Client: What surface does this binder cover? The target is a DUF2808 domain-containing protein from Synechococcales, possibly just one domain, and the design is a 76-residue minibinder.

Target sequence: MFVKAPWQVDLVSYNTTVGQPLPEYYFTLNLDPEAGASLAGFTFQQIRGADRQFPFLLERTRAFLGRPRREGRPVPVQARFNNDTRTMTLEFPEPIPPGSTVTVSVVPWTNPIQSDTYLFQVVAFPAGADPLGSPVGVGTLRIYENTYW

Starting binder: NLPEPLRLLVEFVRLVLRVRRLPPGDPEKLSEYRREYRRLIRRYDRFKRDNPDVDPSFIHAFEHYRRKFEEAVRRH

Predicted structure:
């Protein structure tokens, strides 16, 4: 159980046009030095967005300490995705210690084909015998229409 | 240079978008897009046959665009 749970998630992609192939969605969490537990993983669930069917290429999932464009050491991560619930489960075999910043890059096969604001609800899980999930916040990603041909 | 599964998906996304943006009352253009669709399905079936170990998420992605194409065509 966290003593001081993560309370903010950043979501960034540098490739935000409908239908573009292999965009990278970067989810970044900061784990407070006083968190009281290591981060075992987190989930994200799509809760808004007109396209609710675009699947992820799980083999491209990767994680690292630091932030996108300022990557530190890579860390192992395992990913499972349930397209019916639109829920990604991300697990760290080596839990992330307090005081760390961690980023997971997930890769859809393509961006959604309908422009919208896409919202992903994030829940963090501490390492331990009975991990209780802690709501972190919402990651937001605007996907834009390709207006020119 | 893109691998074939990604080429198939990119072409299909473009085709879905073209059908969505097609004004009503152009049966010749719709027929052209349906022919392109059939060619994509044949390439996809051949690819699956030749690559039985392909990532299942590719199949899910392709079938997603197949459904979206069929939905777009029904509006015409």
């Amino acid at each position: 159980m966290f003593v001081k749970a993560p309370w903010q998630v950043d979501l960034v992609s540098y490739n935000t046009t409908v239908g573009q192939p292999l965009p990278e969605y970067y989810f970044t969490l900061n784990l407070d030095p006083e968190a009281g537990a290591s981060l075992a993983g987190f989930t994200f669930q799509q809760i808004r967005g007109a396209d609710r069917q675009f699947p992820f290429l799980l083999e491209r999932t990767r994680a690292f300490l630091g932030r996108p464009r300022r990557e530190g050491r890579p860390v192992p991560v395992q990913a499972r995705f349930n397209n019916d619930t639109r829920t990604m489960t991300l697990e760290f075999p080596e839990p992330i210690p307090p005081g760390s910043t961690v980023t997971v890059s997930v890769v859809p096969w393509t961006n959604p084909i309908q422009s919208d604001t896409y919202l992903f609800q994030v829940v963090a899980f501490p390492a331990g015998a009975d991990p209780l999930g802690s709501p972190v916040g919402v990651g937001t990603l605007r996907i834009y229409e390709n207006t020119y041909w | 240079n893109l691998p074939e599964p990604l080429r198939l998906l990119v072409e299909f996304v473009r085709l879905v978008l073209r059908v969505r943006r097609l004004p009503p009352g152009d049966p010749e253009k719709l027929s052209e897009y349906r022919r392109e669709y059939r060619r994509l399905i044949r390439r996809y079936d051949r690819f699956k046959r030749d690559n039985p170990d392909v990532d299942p998420s590719f199949i899910h992605a392709f079938e997603h665009y197949r459904r979206k194409f069929e939905e777009a065509v029904r509006r015409h």

Consultant: It covers mostly loops, with hydrophobic target residues such as P21, P55, W109, I113 and W149 among polar ones such as D51, T110 and E145. The binder faces them with helices 1 and 3. Every structure and binding outcome here is computed, not measured. Each variant is compared with the parent sequence, meaning the best design so far.

Client: Tell me if L17E+H64R compromises binding.

Consultant: Yes, predicted binding is severely compromised. In the parent, L17 grazes target I113, while H64 hydrogen-bonds to target D51 and rests against Q53. The variant has no reliable bound structure. A charge beside a hydrophobic patch could be costly, as could the longer arginine, but I cannot separate them.

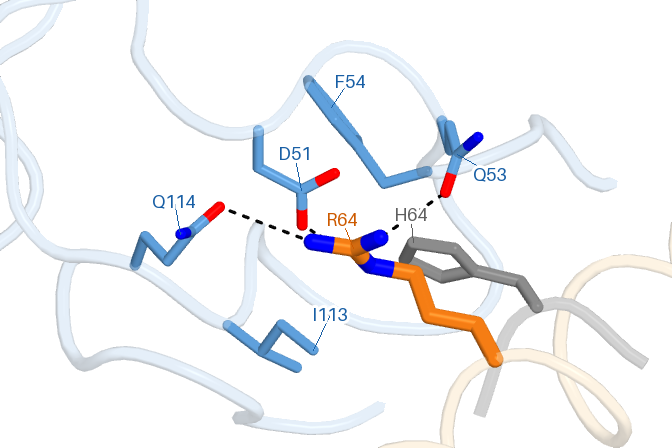
H64R near target D51 and Q53, with the old side chain gray, the new one orange and target residues blue. Throughout, dashed lines are the polar contacts of just the one model drawn; the discussion ignores those that don't recur across predictions.

Client: Is my colleague right that Y65H+K68N binds more poorly than the parent?

Consultant: No, it is predicted to bind much more strongly. In helix 3, H65 keeps the tyrosine's hydrogen bond to target T110 but gives up its contact with I113, which N68 touches as the lysine did. Helix 1 gains contacts with target T110 and W149, so the smaller side chains may let the binder settle better. This becomes the parent sequence.

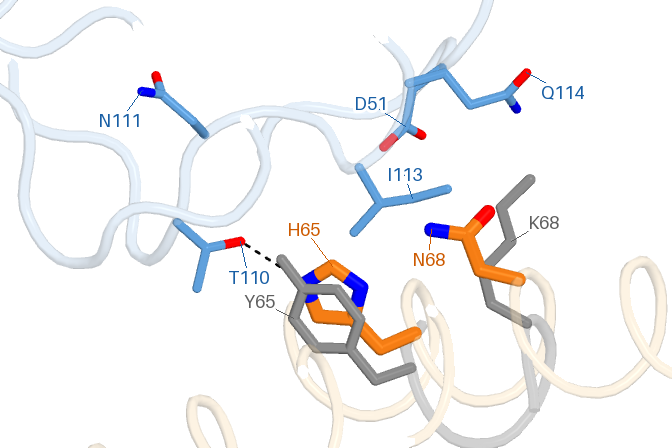
Y65H+K68N beside target T110 and I113.

Client: True or false: L9H+S57V binds less tightly than the new parent.

Consultant: False; predicted binding is roughly equal. H9 lies against target W109, as the leucine did. V57, in helix 3, trades serine's hydrogen bonds to target W109 and the F56 backbone for nonpolar contact with P55 and W109. The binder shifts, and its gains and losses seem to balance. The parent stays.

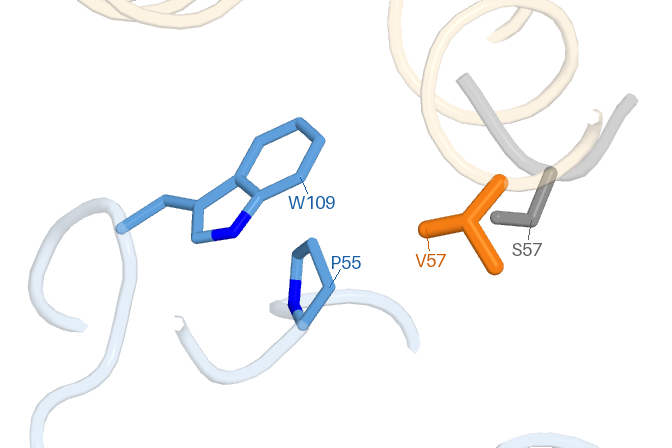
S57V near target P55 and W109, with the old binder overlaid on the new pose.

Client: Is it correct that A61V+R67S outperforms the parent?

Consultant: No, they are computed to be on par. V61 meets target P55 and W109 just as alanine did, suggesting room for a slightly larger group. S67 loses only a glancing contact with target Q53. Neither substitution is kept.

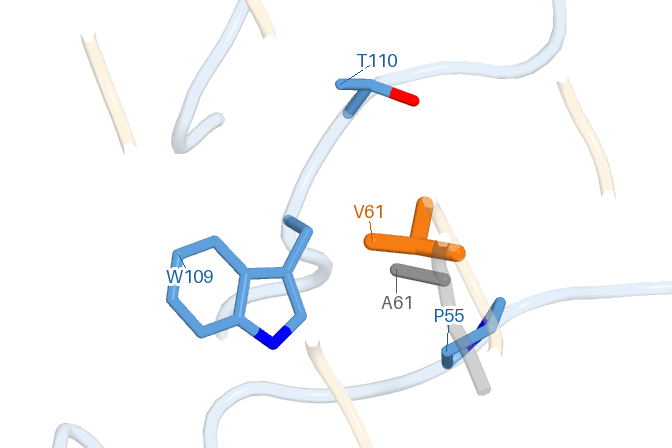
A61V beside target P55, W109 and T110.

Client: Does P24L+H60E do anything to binding at all?

Consultant: Not really; the prediction is neutral. Loop position 24 has no lasting contact with the target either way. E60 retains histidine's contact with target P55 and adds a hydrogen bond to N83, without apparent benefit. The parent is unchanged.

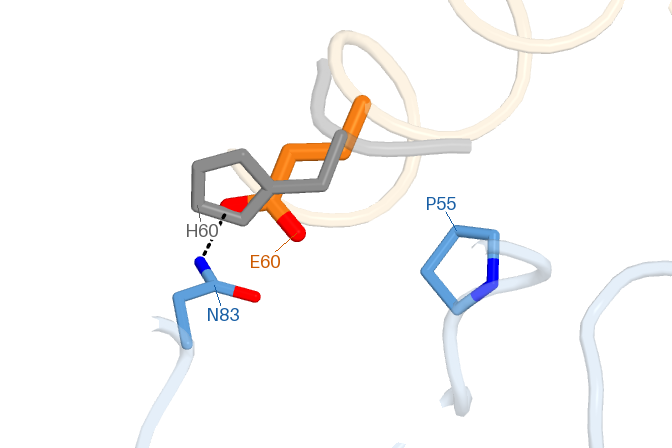
H60E with target P55 and N83.

Client: Does S57K+R67E make the binder stick better?

Consultant: No, predicted binding is far worse, and no dependable complex emerges. S57 hydrogen-bonds to target W109 and the F56 backbone, where a long, charged lysine may fit badly. R67 only brushes target Q53 and was replaceable by serine, so I suspect K57, though the charge reversal at 67 could contribute.

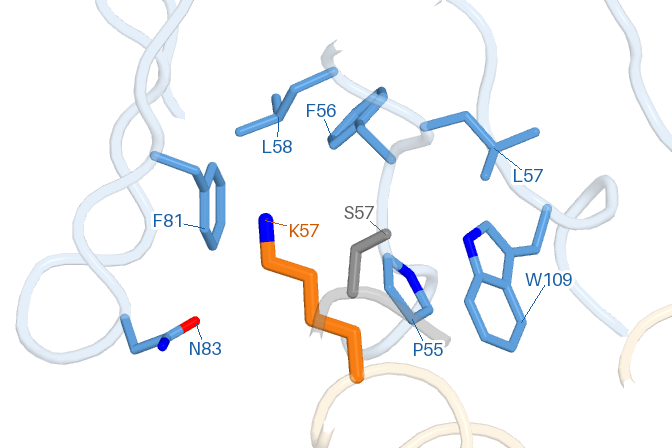
S57K among target P55, F56 and W109.

Client: Tell me whether R21K+S57A compromises binding.

Consultant: Yes, heavily, in the prediction. R21, in helix 1, forms a salt bridge with target E145 and a hydrogen bond to the W149 backbone; lysine merely leans on W149. A57 loses serine's hydrogen bonds and hardly reaches target P55. Valine was tolerated without those bonds, perhaps because it offers more nonpolar contact.

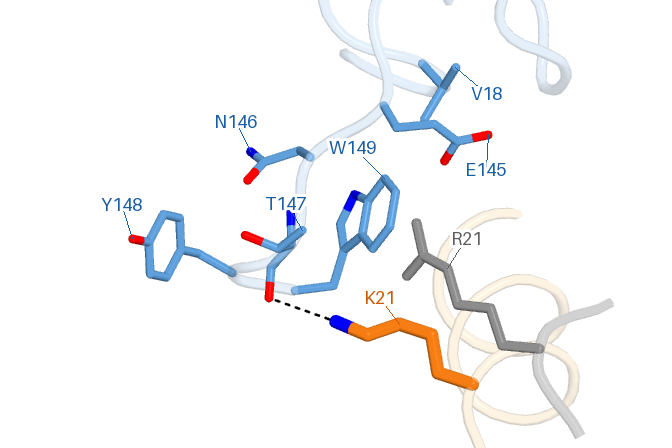
R21K near target E145 and W149.

Client: My colleague thinks R14L+S57Y binds more poorly. Do you agree?

Consultant: Yes, the prediction is much poorer. L14 loses the arginine's contact with target W149. Y57 leaves target W109 and reaches Q53, F54 and P55, hydrogen-bonding to D51. Meanwhile, binder V13 and N68 lose target I113, so the bulky ring may gain its contacts at the expense of the wider fit.

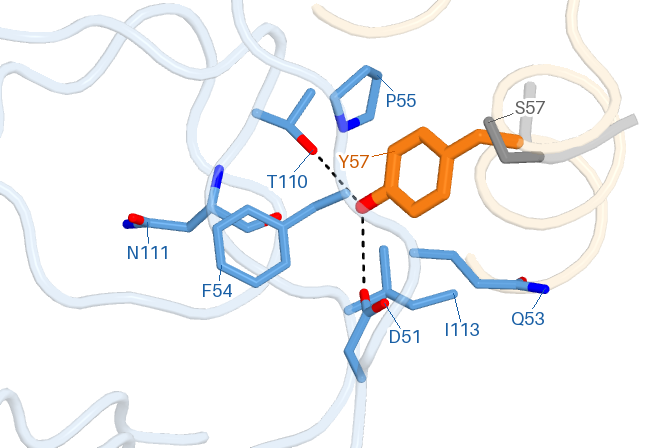
S57Y near target D51, Q53, F54 and P55, with the old binder overlaid on the new pose.

Client: True or false: L2F+P5E binds less tightly than the parent.

Consultant: False; it is predicted to bind more tightly. L2, in the N-terminal loop, has no stable target contact, whereas F2 lies against target L57, E59 and W109. E5 keeps proline's contact with W109, and binder L6 now joins in. The aromatic ring plausibly extends the hydrophobic interface, although E5 may also help. Both carry forward into the parent sequence.

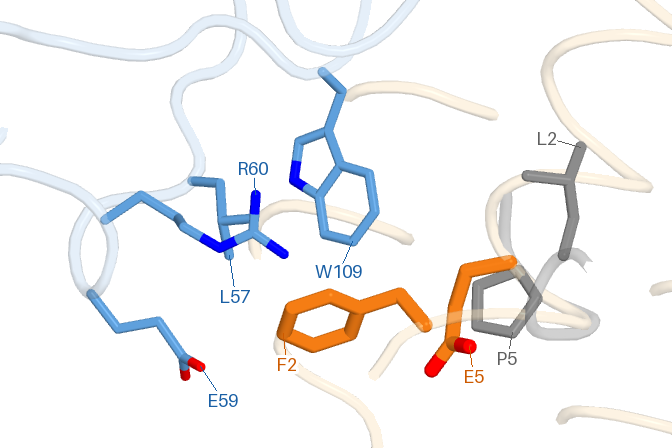
L2F+P5E beside target L57, E59 and W109, with the old binder overlaid on the new pose.

Client: Would it be correct to say L17M+F58M outperforms that parent?

Consultant: No, it is expected to underperform badly. M17 keeps leucine's contacts with target V18 and W149 and adds I113, while M58 still touches target W109. The contacts don't explain a loss this large; flexible methionines may simply fit less snugly.

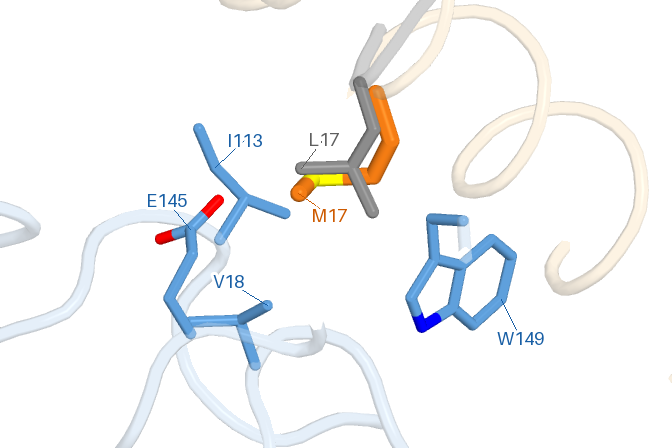
L17M among target V18, I113 and W149.

Client: Does F2N+L17A have any effect on binding?

Consultant: Yes, it greatly weakens predicted binding. The small, polar N2 loses the ring's contacts with target L57, E59 and W109. A17 still touches target W149 but no longer V18. Hydrophobic contact thus shrinks at both ends of helix 1, a likely cause.

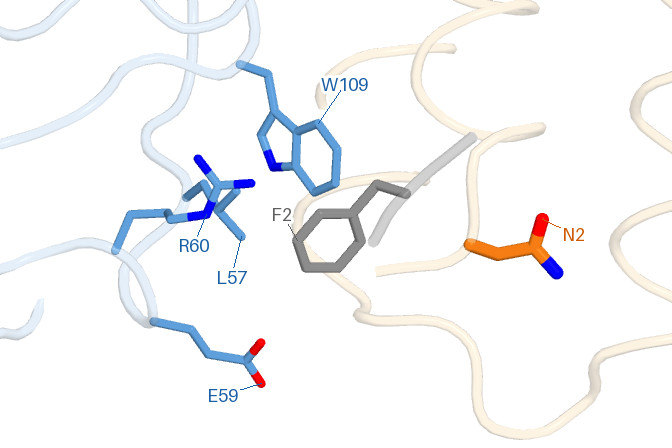
F2N near target L57, E59 and W109.

Client: Does F2D+N68K help the binder stick?

Consultant: No, it makes modelled binding far worse. D2 loses the phenylalanine's contacts, and its charge may be unwelcome near target E59. K68 stays against target I113 and adds a hydrogen bond to Q114, but binder V16 and R20 lose their side-chain contact with I113. Either substitution could be responsible.

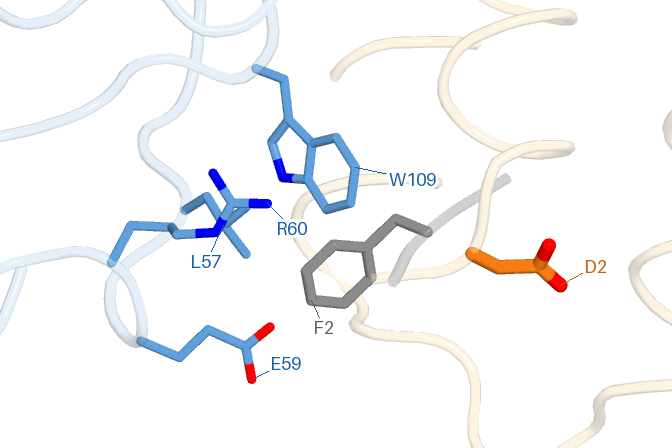
F2D near target L57, E59 and W109.

Client: Tell me if binding is compromised by F2L+L17I.

Consultant: Yes, the predicted loss is large. L2 reaches target W109 but not L57 or E59. I17 only skims target V18 and loses W149. Both remain hydrophobic, so shape seems to matter: leucine lacks the broad ring, and isoleucine branches closer to the backbone than leucine does.

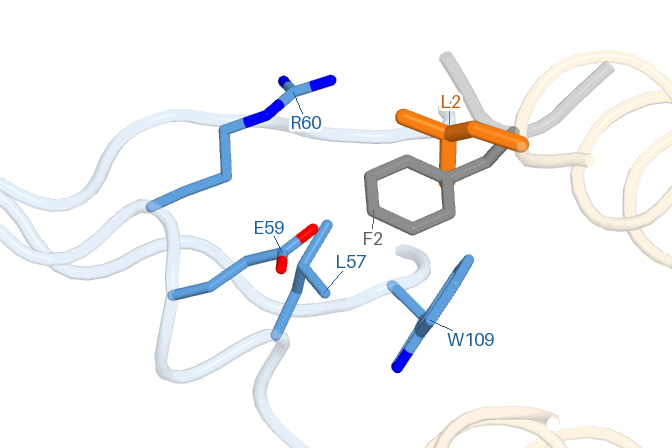
F2L beside target L57, E59 and W109.

Client: Is it true, as my colleague believes, that F2L+R21K binds more poorly?

Consultant: Yes, the prediction supports your colleague. L2 again contacts only target W109. K21 rests on target W149, without the salt bridge to E145 or the hydrogen bonds to the N146 and W149 backbone. Arginine's branched tip can engage several partners at once, which lysine apparently cannot match here. The drop is milder than with F2L+L17I, hinting that I17 carries its own cost.

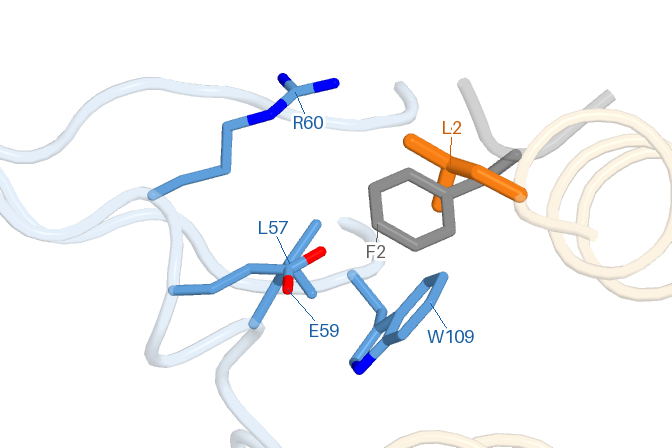
F2L near target L57, E59 and W109.

Client: True or false: L9W+R20K binds less tightly.

Consultant: True, much less tightly by prediction. L9 touches target W109, while W9 also spreads across Q53, P55 and T110, hydrogen-bonding to the last. K20 exchanges arginine's contacts with target I113 and Q114 for a hydrogen bond to the I113 backbone. The binder shifts and F2 loses target E59 and W109, so the tryptophan may be crowding the interface.

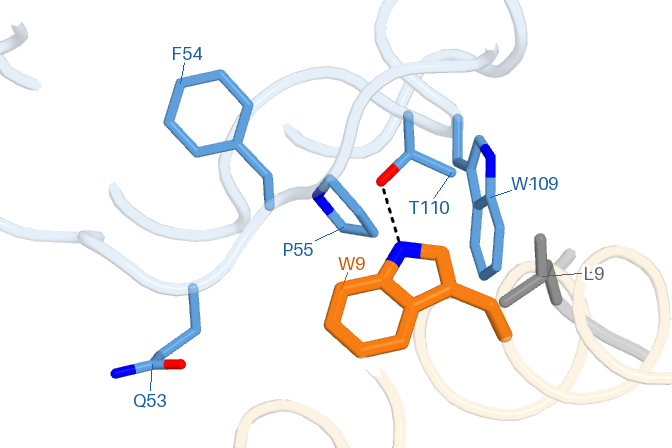
L9W among target Q53, P55, W109 and T110.

Client: Is it correct that N1Q+L17A beats the parent?

Consultant: No, it is predicted to underperform. The terminal N1 scarcely reaches target R60, whereas Q1 hydrogen-bonds to it. A17 again keeps target W149 and loses V18, which probably outweighs the new bond. The loss is smaller than with F2N+L17A, consistent with F2 mattering too.

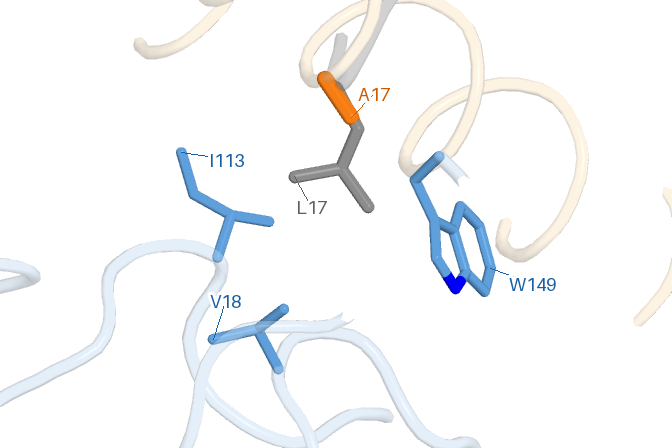
L17A near target V18, I113 and W149.

Client: Does L17A+F58P change binding at all?

Consultant: Yes, predicted binding falls sharply, with no trustworthy placement of the binder. In the parent, L17 meets target V18 and W149, and F58 meets W109. Other L17A variants keep a bound structure, which points toward P58: proline removes the aromatic ring and may distort helix 3.

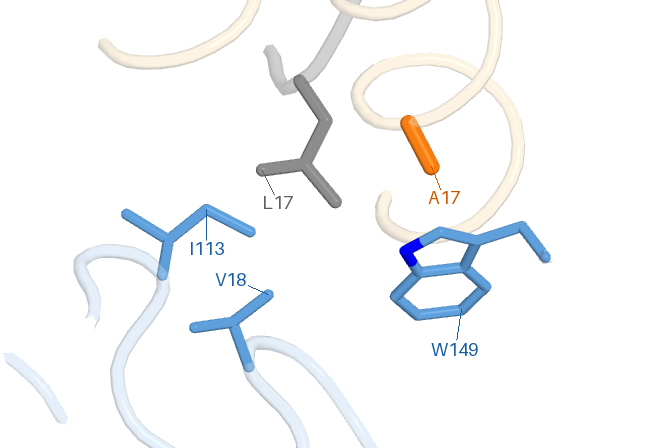
L17A with target V18, I113 and W149.

Client: Does L6Q+L9T make the binder stick better?

Consultant: No, computed binding is far worse. Both leucines in helix 1 lie against target W109. Q6 keeps target L22 but loses W109, and T9 only grazes W109 and T110. These polar replacements probably leave the tryptophan poorly covered.

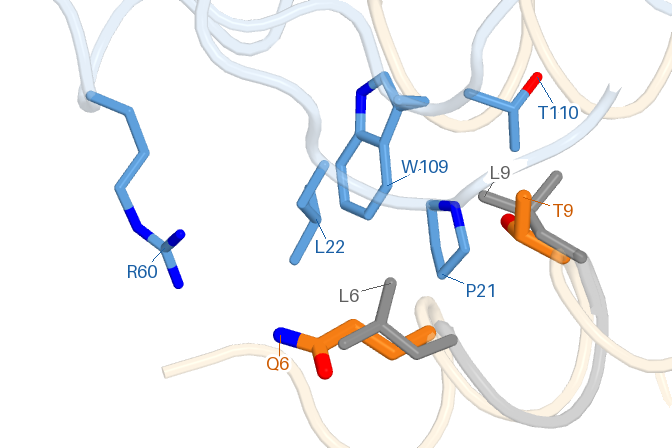
L6Q+L9T near target L22, W109 and T110.

Client: Which design is best overall?

Consultant: The one carrying L2F+P5E+Y65H+K68N. It is predicted to bind far better than the start, with a confidently modelled interface.

Final binder: NFPEELRLLVEFVRLVLRVRRLPPGDPEKLSEYRREYRRLIRRYDRFKRDNPDVDPSFIHAFEHHRRNFEEAVRRH

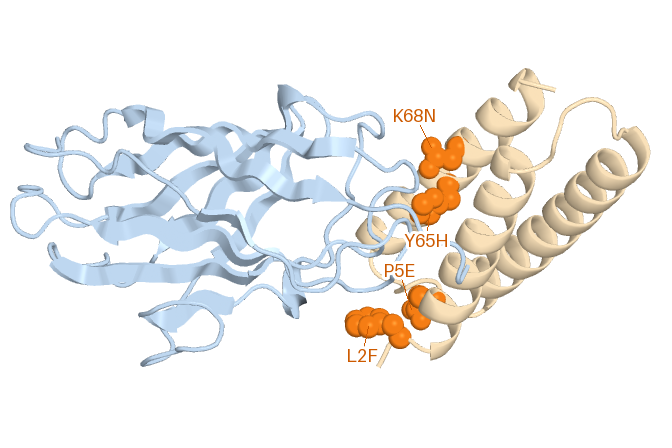
The final complex, with the target pale blue, the binder pale orange and side chains that differ from the start as orange spheres.

Client: So what does this target want from a binder?

Consultant: Substitutions came in pairs, so individual preferences are inferences. The predictions favor close cover of target W109 by binder F2, L6, L9, F58 and A61, with an aromatic ring at 2 that also reaches target L57. Along helix 1, V10 and V13 meet target P21 and I113, and leucine at 17 suits V18 and W149. Arginine at 21 is favored for pairing with target E145 and the nearby backbone.

In helix 3, the predictions favor a compact residue at 57, serine or valine, then H64 facing target D51, and H65 with N68 over T110 and I113. Positions 24, 60 and 61 tolerate the replacements tried, as does 9 with histidine and 67 with serine.

They argue against long or bulky side chains at 57, tryptophan at 9, proline at 58, and small polar residues at 2. Shortening or reshaping L17 also looks unfavorable, as does an extra hydrogen bond that comes at the cost of the hydrophobic fit.